The starting design is an 87-residue minibinder that lays its second and third helices, and the loop between them, against endoribonuclease L-PSP from Alphaproteobacteria.

Target sequence: MSPASKSKQVIGGANIEGLPISLAVKFGDLVFVSGTVAFDDEDRIVTGGIGAETLQTFRNIEKVLASAGCSLADILKVNVILSDSGDFDQFNAVYKTLFPKNPPARVTMAARLTIDARIEVDVVAGIGAGG

Starting binder: QTEEELEREIDALLEEFREEVRRGEATDESVDDFFKRFHELVKEYDGFDDEFPEEMYDYFLEFYEIFEEFRKQQRAKRRDRRRRRRR

Co-folded model of the target and the binder:
């Protein structure tokens, strides 16, 4: 494969907020979505706790996936970082509603995030993977 | 707890939050309380290992719509307070 024939496709914007990050990258039928947090339309982390942040984060991911022709049902892998492991059960209750059948593979860990947020999520989706 | 009972209780919880928002009485604590109570409902339903009701995503979207209205009200209250202070 020559350099001119690479098929990686940037989705939804590159160099987000001046950082060397694409919002998502498509390669073949796979879509890799960058770490996403619960920003609202004013670029603020929503208030209301881990439930609200989980809800908003997955709505944000859903919008990115839609621009690539996917939905949450097409997600194959989810990586979750919680800033407080004590939030796991409430996070998971909301998460269960998003994947009622055949949930994706997942890892969940706790770590200090680089911004003041309770959760950050990235996903890999496959176009058409949800049927 | 059965699927029918879970759905009935989720509907009641959503309606309660919707009414708080409609009356202008909802707060960030109202949102947090909703999710804590939602968590308790899901925990009681945890008898289905492989499948949850397909309607759960529709409830999630419904809550998001109510939450959006709440956020709009909060923005409007901030603007009204600013106008009052400038008088």
């Amino acid at each position: 494969m020559s350099p001119a024939s690479k098929s990686k496709q940037v989705i939804g914007g590159a160099n987000i907020e001046g950082l060397p990050i694409s919002l998502a990258v498509k390669f073949g039928d796979l879509v890799f979505v960058s770490g996403t947090v619960a920003f609202d339309d004013e670029d603020r982390i929503v208030t209301g706790g881990i439930g609200a942040e989980t809800l908003q984060t997955f709505r944000n991911i859903e919008k990115v996936l839609a621009s690539a022709g996917c939905s949450l049902a097409d997600i194959l892998k989810v990586n979750v970082i919680l800033s407080d492991s004590g939030d796991f059960d409430q996070f998971n209750a909301v998460y269960k509603t998003l994947f009622p059948k055949n949930p994706p593979a997942r890892v969940t860990m706790a770590a200090r995030l680089t911004i003041d947020a309770r959760i950050e999520v990235d996903v890999v989706a496959g176009i058409g993977a949800g049927g | 707890q059965t699927e029918e009972e879970l759905e009935r209780e989720i509907d009641a919880l959503l309606e309660e939050f919707r009414e708080e928002v409609r009356r202008g009485e909802a707060t960030d604590e109202s949102v947090d309380d909703f999710f804590k109570r939602f968590h308790e409902l899901v925990k009681e339903y945890d008898g289905f290992d492989d499948e949850f009701p397909e309607e759960m995503y529709d409830y999630f979207l419904e809550f998001y719509e109510i939450f959006e209205e709440f956020r709009k009200q909060q923005r409007a209250k901030r603007r009204d307070r600013r106008r009052r202070r400038r008088r």

The binder's Phe35, Phe60, Phe63 and Tyr64 gather around target Leu55. Its loop rests on target Lys96, Pro100 and Lys101, while its Arg71 pairs with target Asp40 and Asp41.

All structures and binding outcomes here are computed, not measured. Each candidate is compared with its parent, the best design so far.

## Candidate 1

Q: Should I expect H39K, F63L and Y64A to boost binding?

A: No, expect a steep decline. The parent's His39 touches target Asp89, Gln90 and Ala93, its Phe63 and Tyr64 cover target Leu55, and Tyr64 hydrogen-bonds to target Gln56. Shrinking both rings may uncover that leucine, but no reliable pose emerges to confirm it.

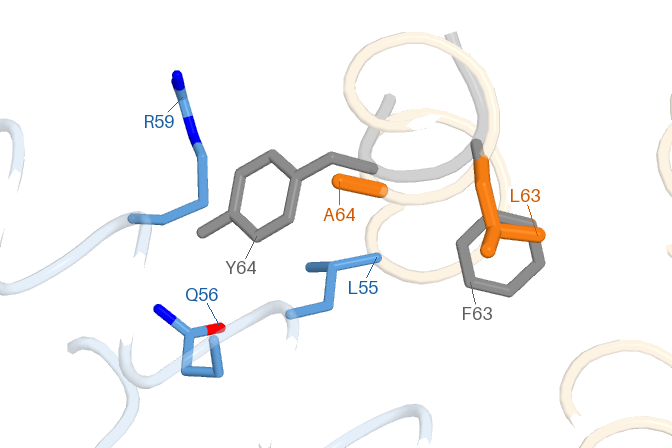
Y64A and F63L laid onto the parent's pose, with old side chains gray, new ones orange, and target Leu55, Gln56 and Arg59 blue. Only one of the repeated predictions is pictured each time, with dashes for its possible hydrogen bonds; only those that persist from model to model count as bonds in the text.

## Candidate 2

Q: True or false: F52M with F60Y strengthens binding.

A: False; predicted binding gets much weaker. Met52 lacks Phe52's packing and backbone hydrogen bond with target Pro100. Binder position 60 moves from target Leu55, Val94 and Leu98 to Ala93 and Thr97. The whole binder shifts, and neither edit can be blamed alone.

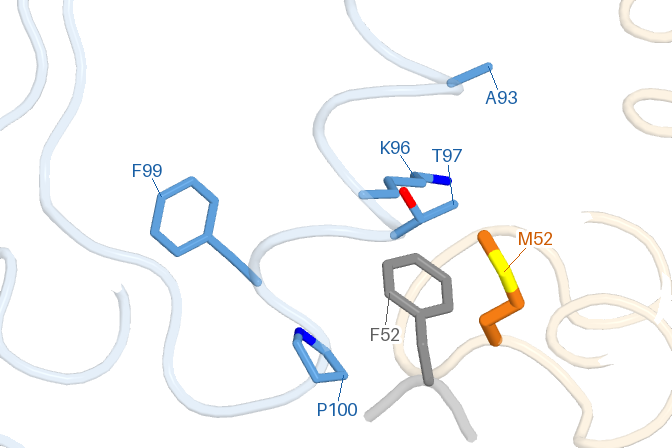
F52M near target Lys96, Thr97 and Pro100.

## Candidate 3

Q: Does the F38Y, Y57M, Y64N variant enhance binding?

A: Yes, it enhances predicted binding and becomes the parent. Tyr38's added hydroxyl turns packing against target Thr97 into a hydrogen bond. Met57 keeps target Leu98 but releases Glu62 and Leu72. The smaller Asn64 retains only target Arg59, perhaps making room for that arginine's new salt bridge to binder Glu68.

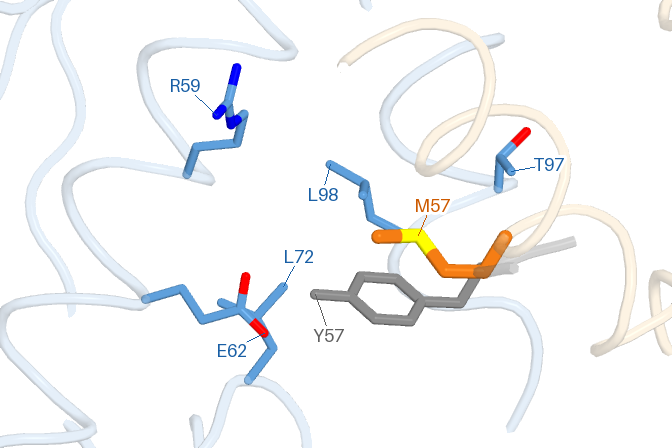
Y57M among target Glu62, Leu72 and Leu98.

## Candidate 4

Q: Gain, loss or no change from H39F, V42S and F60M?

A: A large predicted loss, with no dependable pose. The parent's His39 and Val42 meet target Ala93, and its Phe60 covers target Leu55 and Val94. Crowding at 39 or poorer nonpolar packing at 42 and 60 could be responsible.

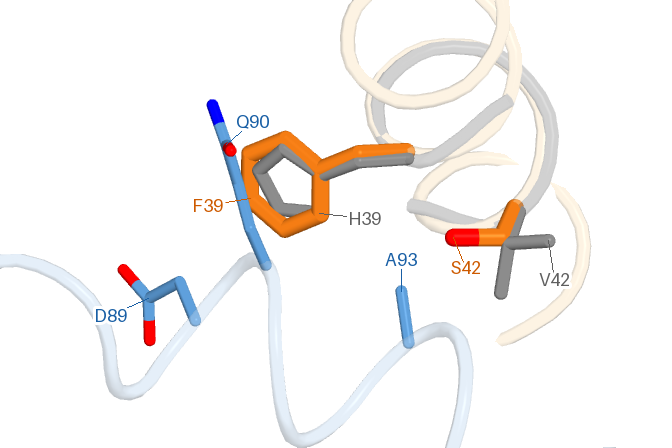
H39F and V42S beside target Asp89, Gln90 and Ala93.

## Candidate 5

Q: What do D32T, Y38K and F70N do to binding?

A: Decline, predicted to be severe, with the placement uncertain. In the parent, Asp32's backbone bonds to target Gly48, and Phe70 only grazes target Thr47. Lysine may be a poor substitute for Tyr38's ring and hydroxyl against target Ala93 and Thr97.

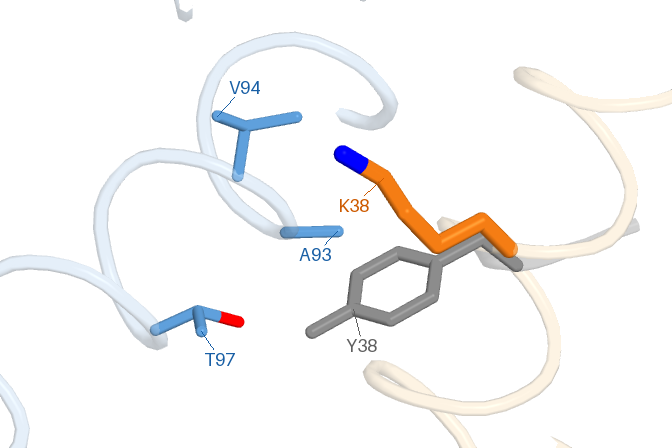
Y38K laid onto the parent's pose by target Ala93, Val94 and Thr97.

## Candidate 6

Q: Should I expect M57Q and F60Y to boost binding?

A: Yes, a boost is predicted, and both edits carry forward. Where Met57 simply leans on target Leu98, glutamine's amide bonds to that residue's backbone, and the side chain reaches target Pro100. Tyr60 keeps target Leu55, trades Val94 and Thr97 for Leu72 and Leu98, and hydrogen-bonds to target Glu62. F60Y also appears in candidate 2, so context seems to matter.

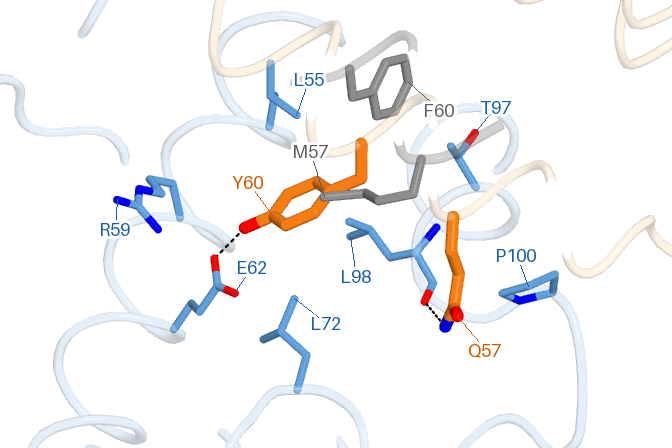
F60Y and M57Q with target Leu55, Glu62, Leu98 and Pro100.

## Candidate 7

Q: True or false: Y60W with F67Y strengthens binding.

A: False; modelled binding falls sharply. Trp60 hydrogen-bonds to target Thr97 instead of Glu62. Binder position 67 leaves target Leu55 for Val46 and the Thr47 backbone, and binder Phe35 loses that leucine too. The larger rings may disrupt the nonpolar cluster.

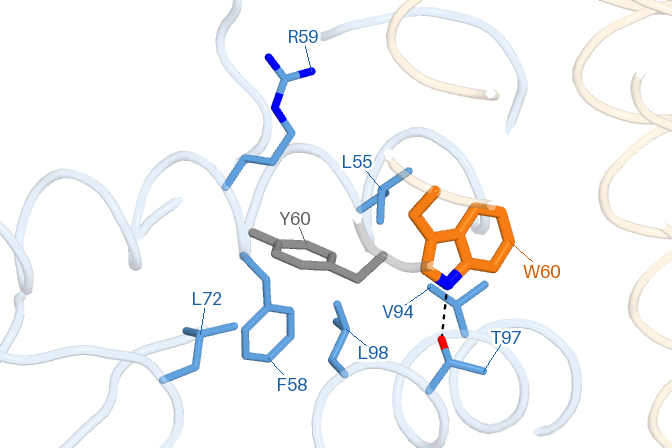
Y60W near target Leu55, Val94 and Thr97.

## Candidate 8

Q: Does the F52M, Q57K, F67Y variant enhance binding?

A: No, it greatly reduces predicted binding and yields no trustworthy pose. The edits alter the parent's contacts with target Lys96, Pro100, Leu98 and Leu55 at once, so the cause stays unclear.

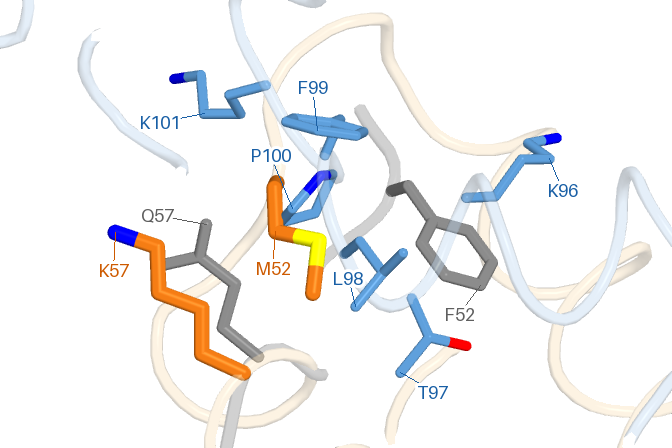
F52M and Q57K laid onto the parent's pose near target Lys96, Leu98 and Pro100.

## Candidate 9

Q: Gain, loss or no change from Y59M and R75D?

A: A heavy predicted loss. Binder position 59 merely brushes target Thr97 either way. Arg75 rests on target Glu42, whereas Asp75 brings a like charge beside it, which may outweigh a new salt bridge to target Arg44. Binder Arg78 also loses its bridge to Glu42, and Gln57 its bond to target Leu98.

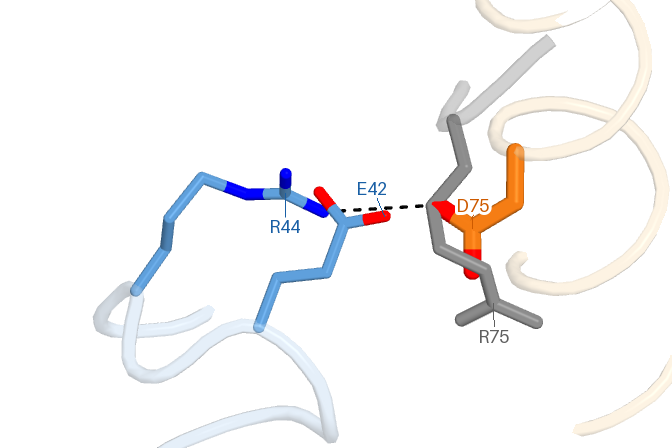
R75D beside target Glu42 and Arg44.

## Candidate 10

Q: What verdict describes binding after D28E, Y38R and R71N?

A: Decline, and a large one in the prediction. The parent's Asp28 and Tyr38 hydrogen-bond to target Thr47 and Thr97, and its Arg71 touches target Val46. No credible pose forms, echoing candidate 5 and suggesting that a flexible cation suits position 38 poorly.

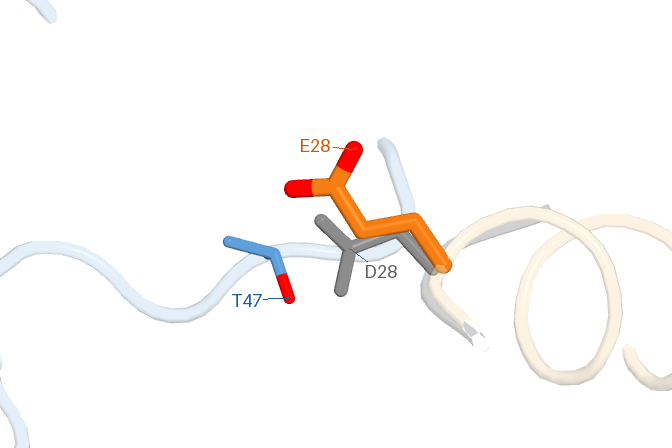
D28E next to target Thr47.

## Candidate 11

Q: Should I expect F63Y, N64Q and R78I to boost binding?

A: No, expect a sharp drop. Tyr63 keeps target Leu55, while binder position 64 moves from that leucine to target Arg59. Isoleucine cannot reproduce Arg78's salt bridge to target Glu42, and binder Arg79 loses its bridge there too, so weaker charge pairing is a plausible cause.

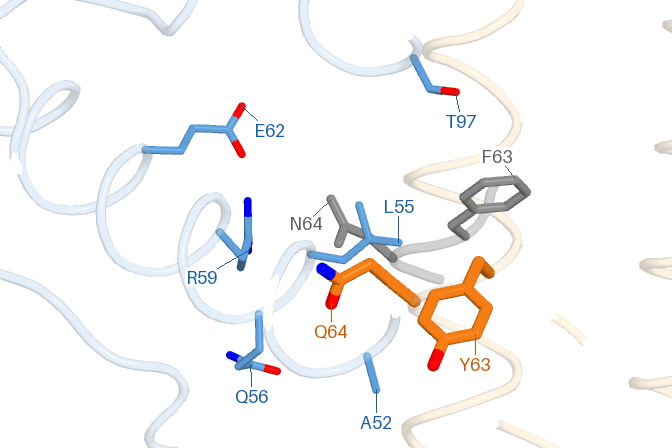
N64Q and F63Y near target Leu55, Gln56 and Arg59.

## Candidate 12

Q: True or false: D28E, D32P and R75E strengthen binding.

A: False; computed binding gets weaker. The longer Glu28 loses Asp28's hydrogen bond to target Thr47, while Pro32 turns a glancing contact with target Gly48 into packing. Glu75 pairs with target Arg44 but, like aspartate, probably repels target Glu42.

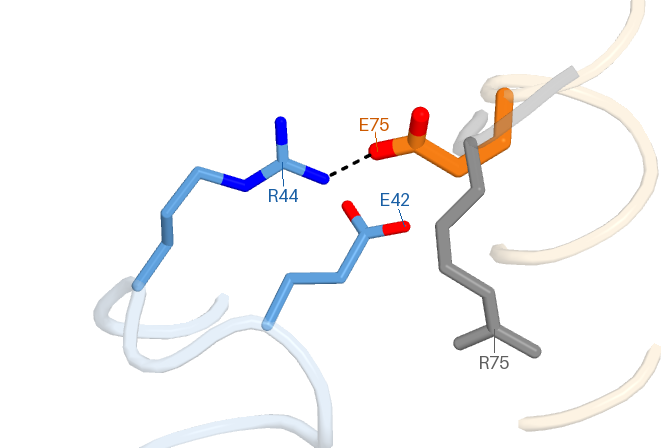
R75E beside target Glu42 and Arg44.

## Candidate 13

Q: Does the H39A, V42L, R71Q variant enhance binding?

A: Yes, predicted binding improves, making this the parent. Ala39 keeps only target Gln90 of histidine's partners, while Leu42 and Gln71 retain target Ala93 and Val46. The small alanine may admit its neighbors: binder Lys36 now touches target Gln90, and Lys43 pairs with target Asp89. Binder Glu51 gains a bond to the target's Asn102 backbone, though Tyr60 lets go of target Glu62.

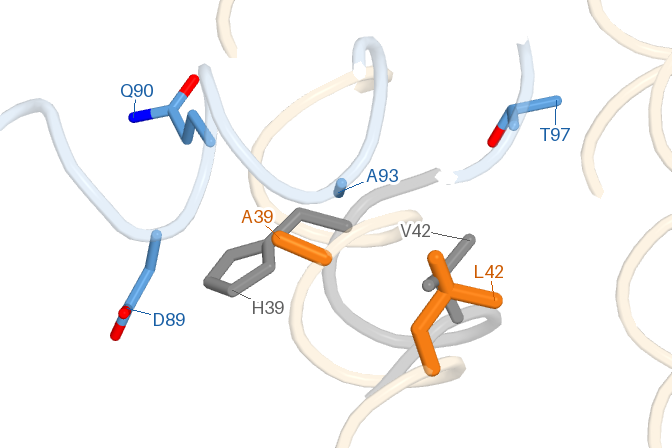
H39A and V42L facing target Asp89, Gln90 and Ala93.

## Candidate 14

Q: Gain, loss or no change from E51S, Q57F and F63D?

A: A large computed loss. Ser51 drops target Lys101 and Asn102, and Phe57 lacks the amide that bonds to target Leu98. Asp63 leaves target Leu55, an unlikely partner for a charge. The binder's loop also loses backbone bonds to target Lys96 and Pro100.

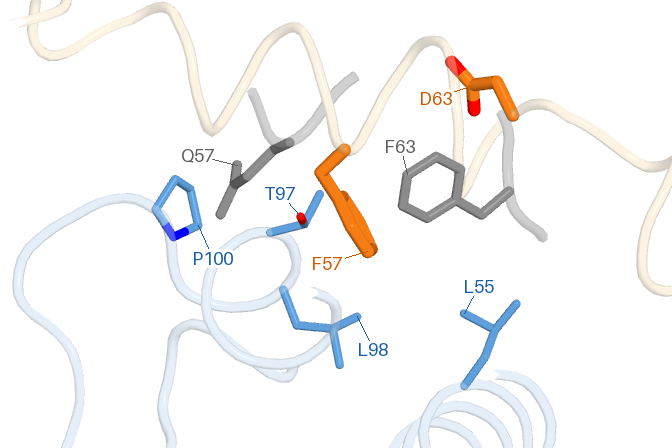
Q57F and F63D with target Leu55, Leu98 and Pro100.

## Candidate 15

Q: What effect do E40A, E51D and F52M have on binding?

A: None, or close to it, in the prediction, so the parent stays. Binder position 40 has no lasting contact either way. Asp51 and Met52 give up target Lys96, Pro100, Lys101 and Asn102, while Tyr60 regains its bond to target Glu62. The contacts don't explain why this costs so little.

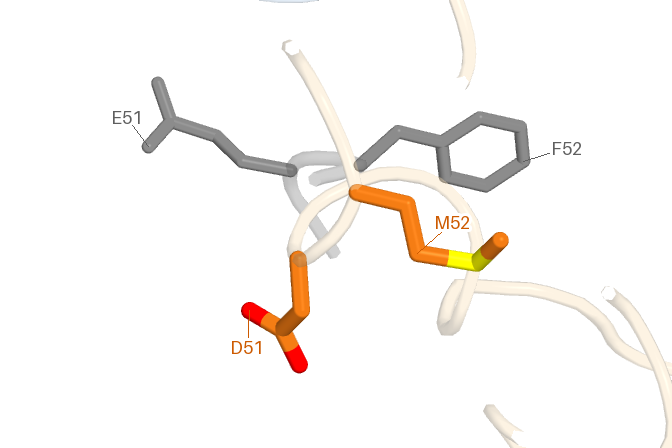
E51D and F52M, with the parent laid onto the new pose and no target residue near enough to draw.

## Candidate 16

Q: Should I expect A39N, E51L and F63I to boost binding?

A: No, expect a decline. Asn39 adds target Asp89 and Ala93, and Ile63 keeps target Leu55. Nonpolar Leu51 loses target Lys101 and Asn102, and the loop's backbone bonds to target Lys96 disappear, which may outweigh the added packing.

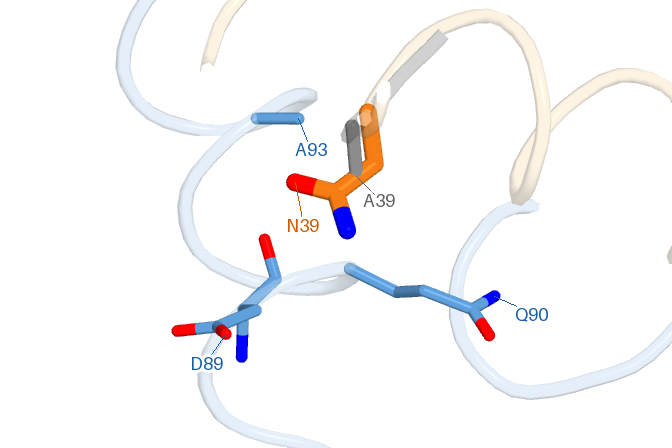
A39N against target Asp89, Gln90 and Ala93.

## What this target wants

Candidate 13 is the best design, predicted to bind far better than the start. It carries F38Y, H39A, V42L, Y57Q, F60Y, Y64N and R71Q.

Final binder: QTEEELEREIDALLEEFREEVRRGEATDESVDDFFKRYAELLKEYDGFDDEFPEEMQDYYLEFNEIFEEFQKQQRAKRRDRRRRRRR

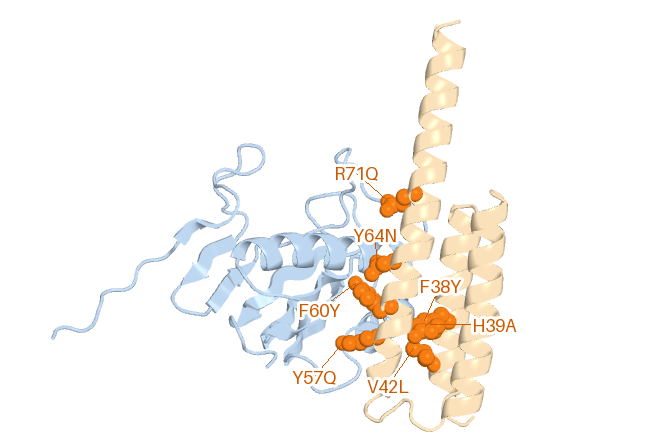
The final complex, with the target pale blue, the binder pale orange, and side chains changed from the start as orange spheres.

The predictions favor an aromatic core, with binder Phe35, Tyr60, Phe63 and Phe67 around target Leu55. At its edges they favor hydrogen bonds from binder Asp28, Tyr38 and Gln57 to target Thr47, Thr97 and the Leu98 backbone, plus a small residue at binder position 39 and a nonpolar one at 42. Complementary charges complete the interface: binder Lys43 faces target Asp89, Glu68 faces target Arg59, and Arg75 and Arg78 face target Glu42.

On the binder, the predictions discourage acids at 63 or 75, cations at 38, and larger rings than Tyr60 and Phe67. The loop side chains at 51 and 52 look less essential than their contacts suggest. Because every candidate combines edits, each of these preferences remains an inference.